# Designing a minibinder for Mu-like prophage protein gp16

The target is Mu-like prophage protein gp16, from Desulfovibrionaceae.

Target sequence: MRPESRKSLLAKIHIAKKDLGLDDASYRAVLERLTEHESAGDCTVPQLVRVVAYLRTLGWQEPAKKPSRRKPAVPGAAGYIDKMEALLAEAKRPWSYAGGIAKRMFGVEKLEWLTPEQARGVLAALSRDAARHGRPA

Starting binder: RNRFREFFDDEEDYRRFLRAVDRFARRRGRRGYDIDEDDDFYMEVLRFAYRNYDDDDDDFVRALFAAA

The predicted pose of the binder on its target:
């Protein structure tokens, strides 16, 4: 499990304030009650997590993030990842398409967690799909 | 007033972000904006950065220039 970054937590808090319609006084009171600070910028990461959790109990629905468009870093499989990138670009598909294949084939939730052998398997699936649709493999 | 300053530990990182905000605004046809006074623009930048933000990357500048 990877902890959520401070920037992400701060963004959530300010978005939640706006989405919930909290005025500045109400927002400040929430911060002070849950932390010892009047400003989110002075809060630690655990304090920010508490604030986000509380705002969710008030009915805030966290907006969805876009799937990552970054090329995944997979130790020992850079060549396979490069080939996947080329196939995805040709098919005009996002990295999340390959992520779905990895999840179905190996139960792996993130492409970065693939072993080199698993990455080779995902590449093979992408290559077969390209061949089926007449695209260069 | 520096509404995004709290997001950054380093003044240079913050200044880089402000330049990125300027480029973001120009791409969207915004003129005469003031990120510290225009709540709608502040929220537009914030929501866009958050939507495209990758926790592993921790880079709001890159998030601002992610494809729509």
């Amino acid at each position: 499990m990877r902890p959520e970054s401070r920037k992400s937590l701060l963004a959530k808090i300010h978005i939640a304030k706006k989405d919930l319609g909290l005025d500045d006084a109400s927002y400040r009171a929430v911060l002070e009650r849950l932390t010892e600070h009047e400003s989110a910028g002075d809060c630690t990461v655990p304090q920010l997590v508490r604030v986000v959790a509380y705002l969710r109990t008030l009915g805030w629905q966290e907006p969805a993030k876009k799937p990552s468009r970054r090329k995944p870093a997979v130790p020992g499989a850079a060549g396979y990842i490069d080939k996947m990138e080329a196939l995805l670009a040709e098919a005009k598909r996002p990295w999340s398409y390959a992520g779905g294949i990895a999840k179905r084939m190996f139960g792996v939730e993130k492409l970065e967690w693939l072993t080199p052998e698993q990455a080779r398997g995902v590449l093979a699936a992408l290559s077969r799909d390209a061949a089926r649709h007449g695209r260069p493999a | 007033r520096n509404r995004f300053r709290e997001f950054f530990d380093d003044e240079e990182d913050y200044r880089r972000f402000l330049r990125a905000v300027d480029r973001f605004a120009r791409r969207r046809g915004r003129r005469g904006y003031d990120i510290d006074e225009d709540d709608d623009f502040y929220m537009e930048v914030l929501r866009f950065a958050y939507r495209n933000y990758d926790d592993d990357d921790d880079d709001f500048v890159r998030a601002l220039f992610a494809a729509a």

Every structure and change in binding described here is a computer prediction, not a measurement.

## The second helix and nearby loops

For binding to the target, R47T/F60A is predicted to be detrimental. On the binder's second helix, Arg47 lies against target Ile15 and forms a salt bridge with target Asp19, whereas threonine only grazes Ile15. On the third helix, alanine gives up Phe60's contact with target Lys7. Both swaps shrink a side chain, so lost packing may be the cost. The starting design remains the template, the best design so far and the base for the next variant.

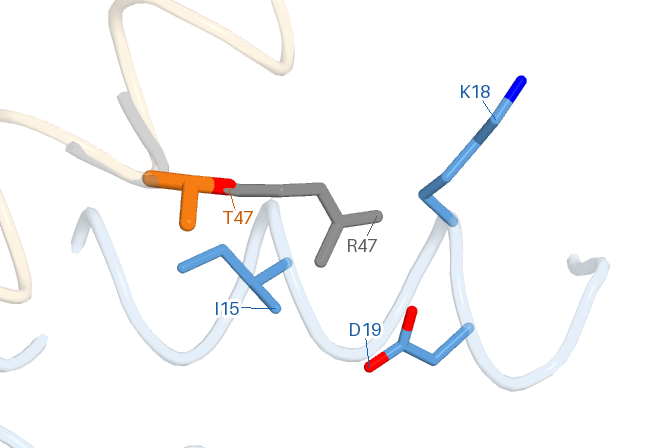
R47T near target Ile15, Lys18 and Asp19, with the old side chain in gray, the new one in orange and target residues in blue. These views use one predicted model apiece and draw its polar contacts as dashes; only those that persist from model to model count as bonds in the text.

Judged against the template, the E6S/D55A/F60W variant's modelled hold is about the same. Serine loses binder Glu6's hydrogen bonds to target His14 and Gly41, and alanine loses binder Asp55's salt bridge to target Lys65. The larger Trp60 reaches target Ala11 as well as Lys7, which may compensate. The swaps are not kept.

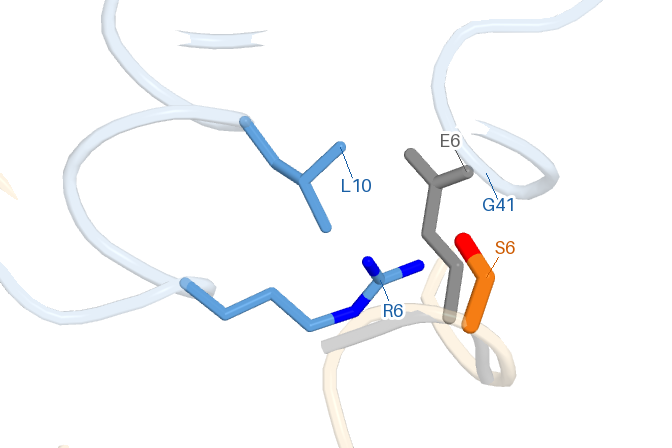
E6S beside target Arg6, Leu10 and Gly41, with the old binder laid onto the new pose.

Should F7E/L46R/Y50W be adopted, the target is expected to be held far more weakly, and the binder can no longer be placed reliably. In the template, binder Phe7 and Leu46 together cover target Leu10, Ala11, His14 and Ile15. Burying charges against this largely nonpolar patch is probably costly, though the bulkier Trp50 could contribute too.

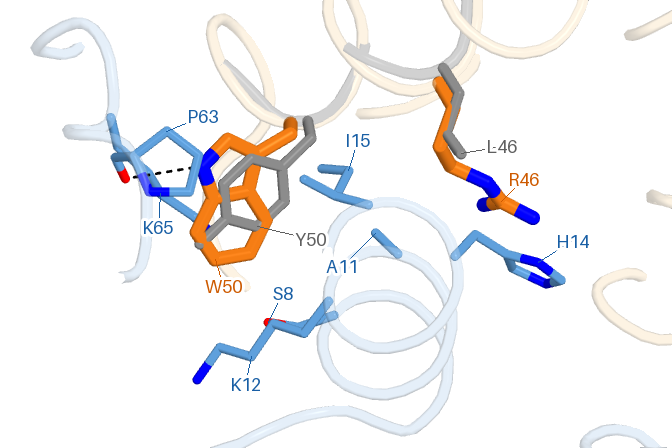
Y50W and L46R among target Ala11, Lys12, His14, Ile15, Pro63 and Lys65.

R47L/Y53T is computed to benefit binding, and it becomes the template. Binder Leu47 keeps the contact with target Ile15 and does without the salt bridge to Asp19. Binder Thr53 leaves the tyrosine's site at target Ser5, Lys7 and Ser8, and its backbone hydrogen-bonds to target Lys65. Binder Tyr50 also gains hydrogen bonds to target Pro63 and Lys65, suggesting a better fit along that loop, though neither swap can be credited alone.

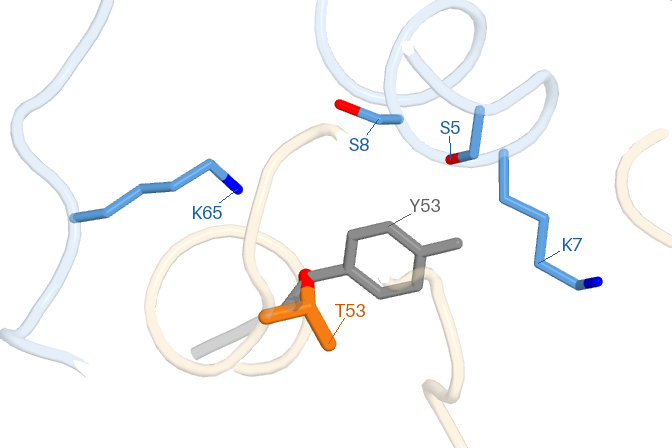
Y53T with target Ser5, Lys7, Ser8 and Lys65.

## The loops facing target Lys7 and Leu10

Compared with this new template, F7G/F8L has a far looser predicted hold, with no dependable bound arrangement. Binder Phe7 normally spans target Lys7, Leu10, Ala11 and His14, while its neighbor Phe8 leans on the same lysine. Glycine removes a broad ring and makes the loop more flexible, either of which could undermine the site.

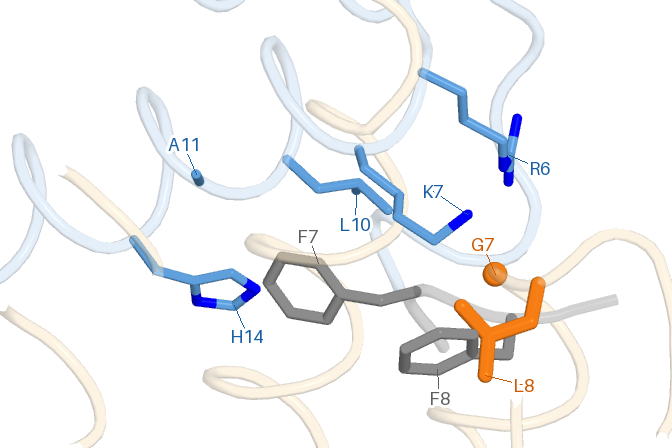
F7G/F8L laid onto the earlier pose, near target Lys7, Leu10, Ala11 and His14.

With E6Y/D55A/D58Y, the target is predicted to be held much more weakly, and the binder shifts. Tyr6 still hydrogen-bonds to target His14, but Tyr58 cannot replace the aspartate's salt bridge to target Lys7. In this template, binder Asp55 bonds with target Ser5, Ser8, Lys12 and Lys65, and alanine loses that network. Asp55 had a smaller role in the starting design, which may be why D55A was tolerated earlier.

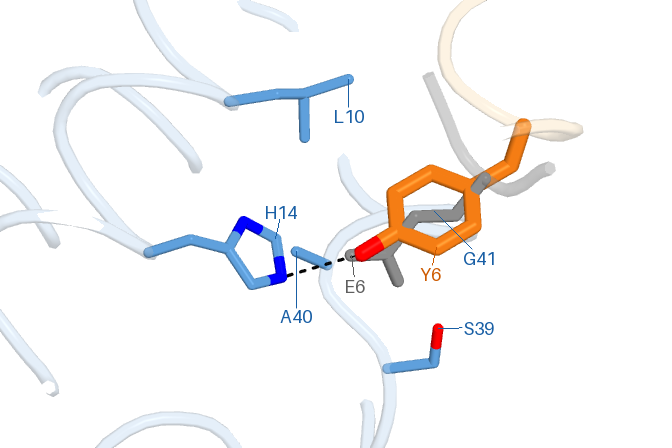
E6Y beside target Leu10, His14, Ser39 and Gly41.

## From target Ile15 to the Lys66 loop

For modelled binding, Y42S/M43S/Y50W is detrimental. Binder Ser42 loses a glancing contact with target His14, and binder positions 43 and 46 both lose their packing against target Ile15. Trp50 touches a broad area but lacks the tyrosine's hydrogen bond to the backbone of target Pro63. Thinner coverage of the target helix and that missing bond are both plausible causes.

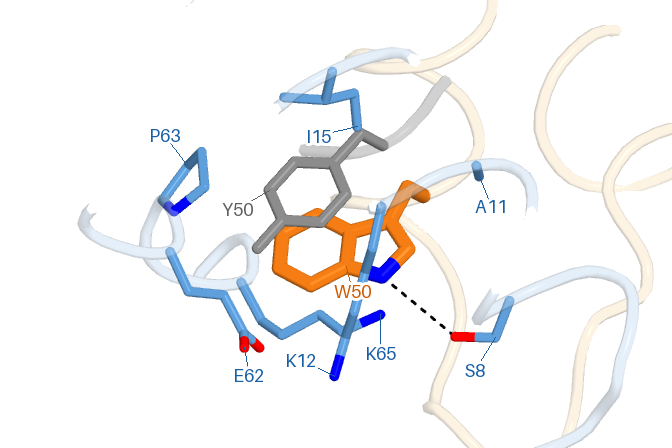
Y50W among target Ser8, Lys12, Ile15, Glu62, Pro63 and Lys65.

Next to the template, the F8S/L47P/R62P variant's computed grip is far looser, and its position on the target is uncertain. Prolines replace binder Leu47, which touches target Ile15, and binder Arg62, near target Arg70. Both fall in helices, where proline cannot donate the usual backbone hydrogen bond, so the fold may suffer. Ser8 also removes a ring that rested on target Lys7.

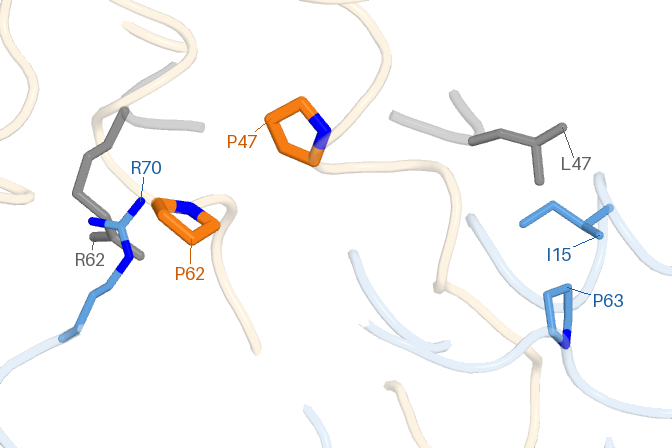
R62P and L47P laid onto the earlier pose, with target Ile15, Pro63 and Arg70.

Should L18A/F48H/R51E be adopted, the target is expected to be held more tightly, so all three swaps join the template. Binder Arg51 put a positive charge beside target Lys66. Glutamate keeps the backbone hydrogen bond to that lysine and adds packing and a salt bridge. Binder Asp56 also gains a salt bridge to target Lys110. Charge matching is the most visible explanation, although binder positions 18 and 48, which make no steady target contact, could act through the fold.

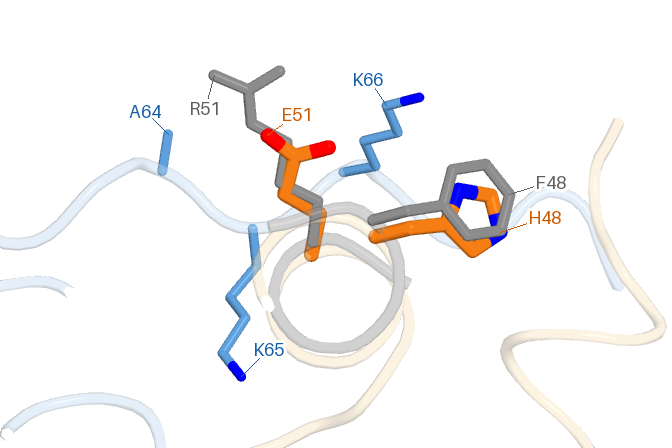
R51E and F48H with target Ala64, Lys65 and Lys66.

L47M/Y50F is predicted to be strongly detrimental, leaving no trustworthy pose. Phenylalanine lacks the hydroxyl through which binder Tyr50 bonds to the backbone of target Pro63, and methionine is more flexible than the leucine that met target Ile15. The hydroxyl may be an important anchor, but this pair does not isolate it.

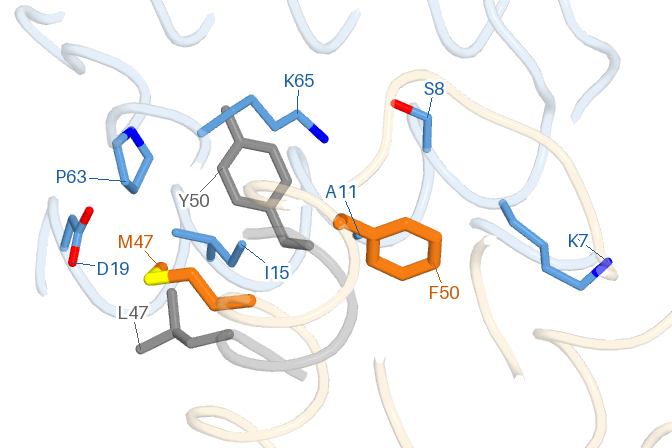
Y50F and L47M laid onto the earlier pose, near target Ala11, Ile15, Pro63 and Lys65.

Judged against the template, L46I/T53R has a much looser modelled hold, and the binder changes position. Ile46 keeps target Ala11 and Ile15 but loses His14. Arg53 gains a salt bridge to target Glu62, yet binder Tyr50 loses its hydrogen bonds to target Pro63 and Lys65. Either isoleucine's branching near the backbone or arginine's length may upset the fit.

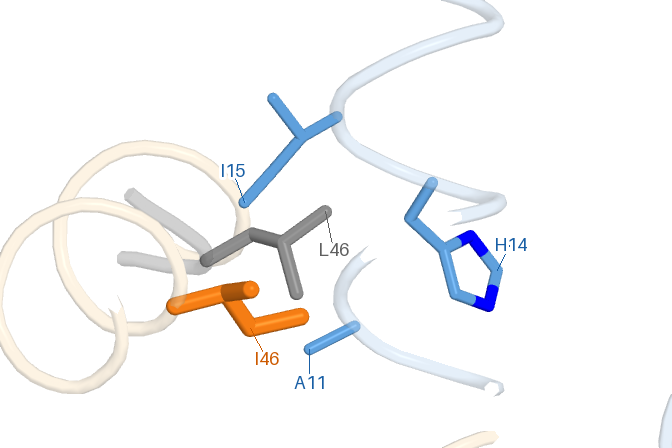
L46I against target Ala11, His14 and Ile15.

## Along the target helix, from Lys7 to Lys18

With D34N/M43I/E44D, the target is predicted to be held about equally tightly, and the template stays. Binder Ile43 adds target His14 to methionine's contacts with Ile15 and Lys18. Binder Asp40 pairs with target Lys18 and binder Tyr42 bonds to target His14, while binder Glu6 loses its bond to target Gly41. Positions 34 and 44 make no lasting contact before or after. The added contacts bring no clear net gain.

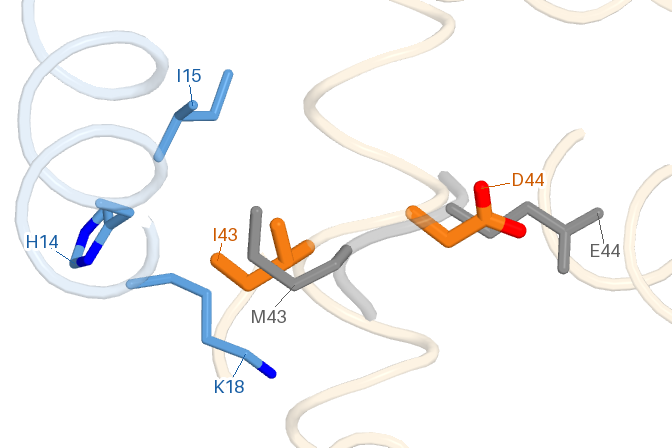
M43I and E44D with target His14, Ile15 and Lys18.

For computed binding, F8L/Y50V/D58N is highly detrimental, and no reliable complex emerges. Valine is probably too short to reach from target Lys12 and Ile15 across to Pro63 and Lys65, as binder Tyr50 does. The other swaps take both an aromatic ring and a negative charge away from target Lys7, so the blame may be shared.

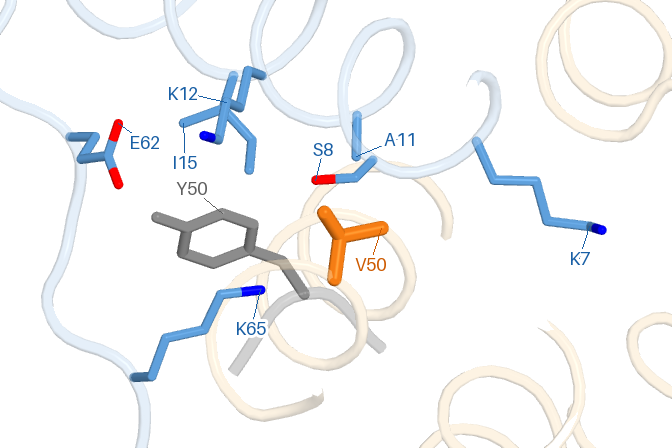
Y50V laid onto the earlier pose, near target Ala11, Lys12, Ile15, Glu62 and Lys65.

Relative to the template, the E37D/D39E/M43I variant's predicted hold is firmer, and its swaps are carried forward. Binder Ile43 sits against target His14 and Lys18, and once again binder Asp40 pairs with that lysine while binder Tyr42 bonds to the histidine. Positions 37 and 39 have no steady target contact in either form. Since M43I brought similar contacts earlier without a gain, the contacts do not fully explain this one.

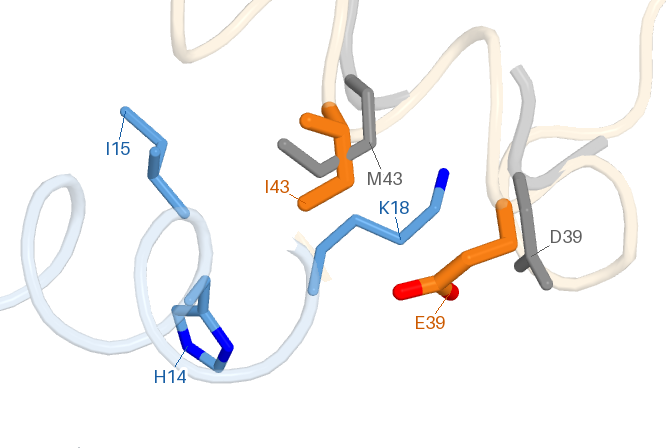
M43I and D39E with target His14, Ile15 and Lys18.

## Around target Lys65, Lys66 and Lys110

Should F8W/L46H/E51Q be adopted, the target is expected to be held far more weakly, with no well-defined pose. Glutamine removes the charge that pairs binder Glu51 with target Lys66. Histidine puts a polar ring where binder Leu46 met target His14 and Ile15, and tryptophan adds bulk beside target Lys7. Any of these could be responsible.

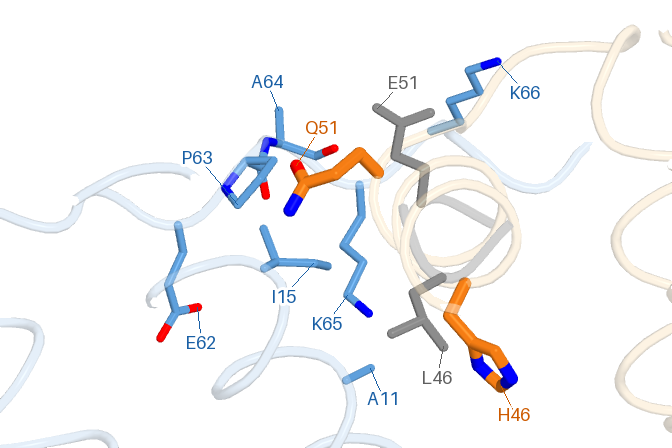
E51Q and L46H laid onto the earlier pose, near target Ala11, Ile15, Lys65 and Lys66.

Y50F/E51S/D56E is modelled as very harmful to binding, and the pose moves. Binder Phe50 lies against target Lys7 and Ala11, away from the Pro63 loop. Ser51 loses target Lys66, and Glu56 loses the salt bridge to target Lys110 and only brushes Arg2. This fits the idea that the binder's Tyr50 hydroxyl and Glu51 charge help keep it aligned.

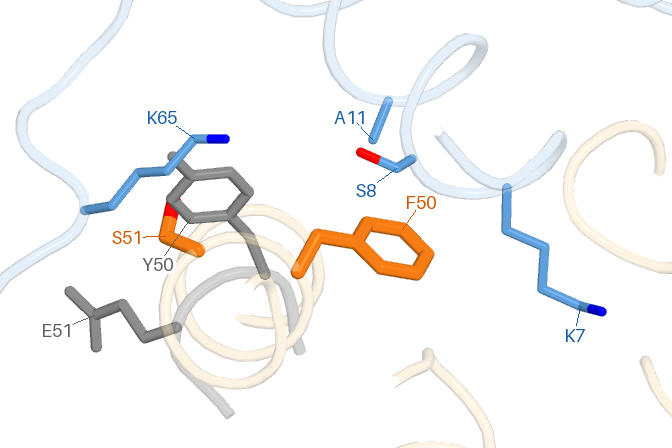
Y50F and E51S near target Lys7, Ser8, Ala11 and Lys65, with the old binder laid onto the new pose.

Against the template, E51A/D54L/R62A has a far looser predicted hold, again with a displaced binder. None of the new residues keeps a steady target contact. The salt bridges from binder Glu51 to target Lys66 and from binder Asp54 to target Lys110 disappear. Their loss probably outweighs any relief from removing binder Arg62's positive charge near target Arg70.

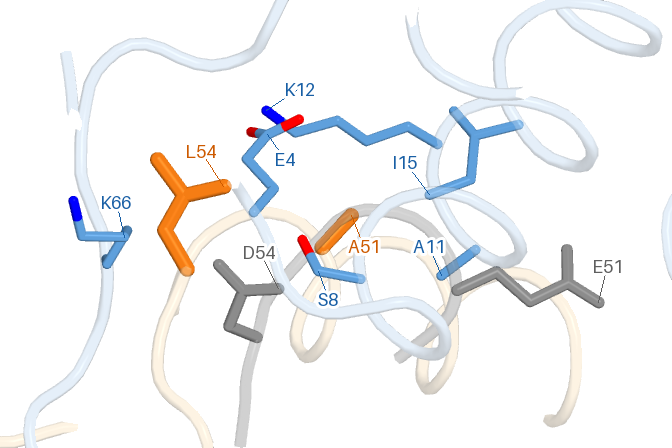
E51A and D54L with target Glu4, Ser8, Lys12, Ile15 and Lys66, the old binder laid onto the new pose.

## The whole interface

The best design is the E37D/D39E/M43I variant, which also carries R47L/Y53T and L18A/F48H/R51E. It is predicted to bind far better than the starting design, with a confidently modelled interface.

Final binder: RNRFREFFDDEEDYRRFARAVDRFARRRGRRGYDIDDDEDFYIEVLLHAYENTDDDDDDFVRALFAAA

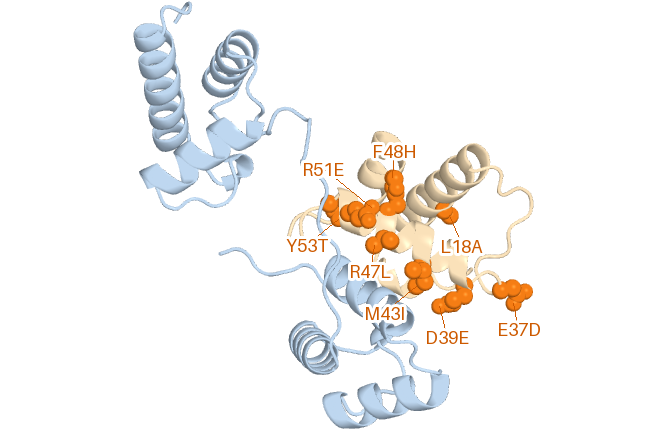
The final complex, with the target in pale blue, the binder in pale orange and side chains that differ from the start as orange spheres.

The predictions favor a binder that covers the target helix from Lys7 to Lys18 with nonpolar side chains: aromatic rings at binder positions 7, 8 and 60, leucines at 46 and 47, and isoleucine or methionine at 43. At the edge of this patch, binder Glu6 and Tyr42 hydrogen-bond to target His14, and binder Asp40 pairs with target Lys18. Tyrosine is preferred at binder position 50, where it links the target helix to the Pro63 loop. Every variant replacing it fares worse, though always alongside other swaps.

Around that core, the predictions favor acidic residues facing the target's lysines: binder Glu51 for Lys66, Asp55 for Lys12 and Lys65, Asp54 and Asp56 for Lys110, and Asp58 for Lys7. A compact threonine suits binder position 53. They argue against charged or polar residues at binder positions 7 and 46, shrinking the aromatic anchors, placing prolines in the helices and stripping away the acidic partners of those lysines.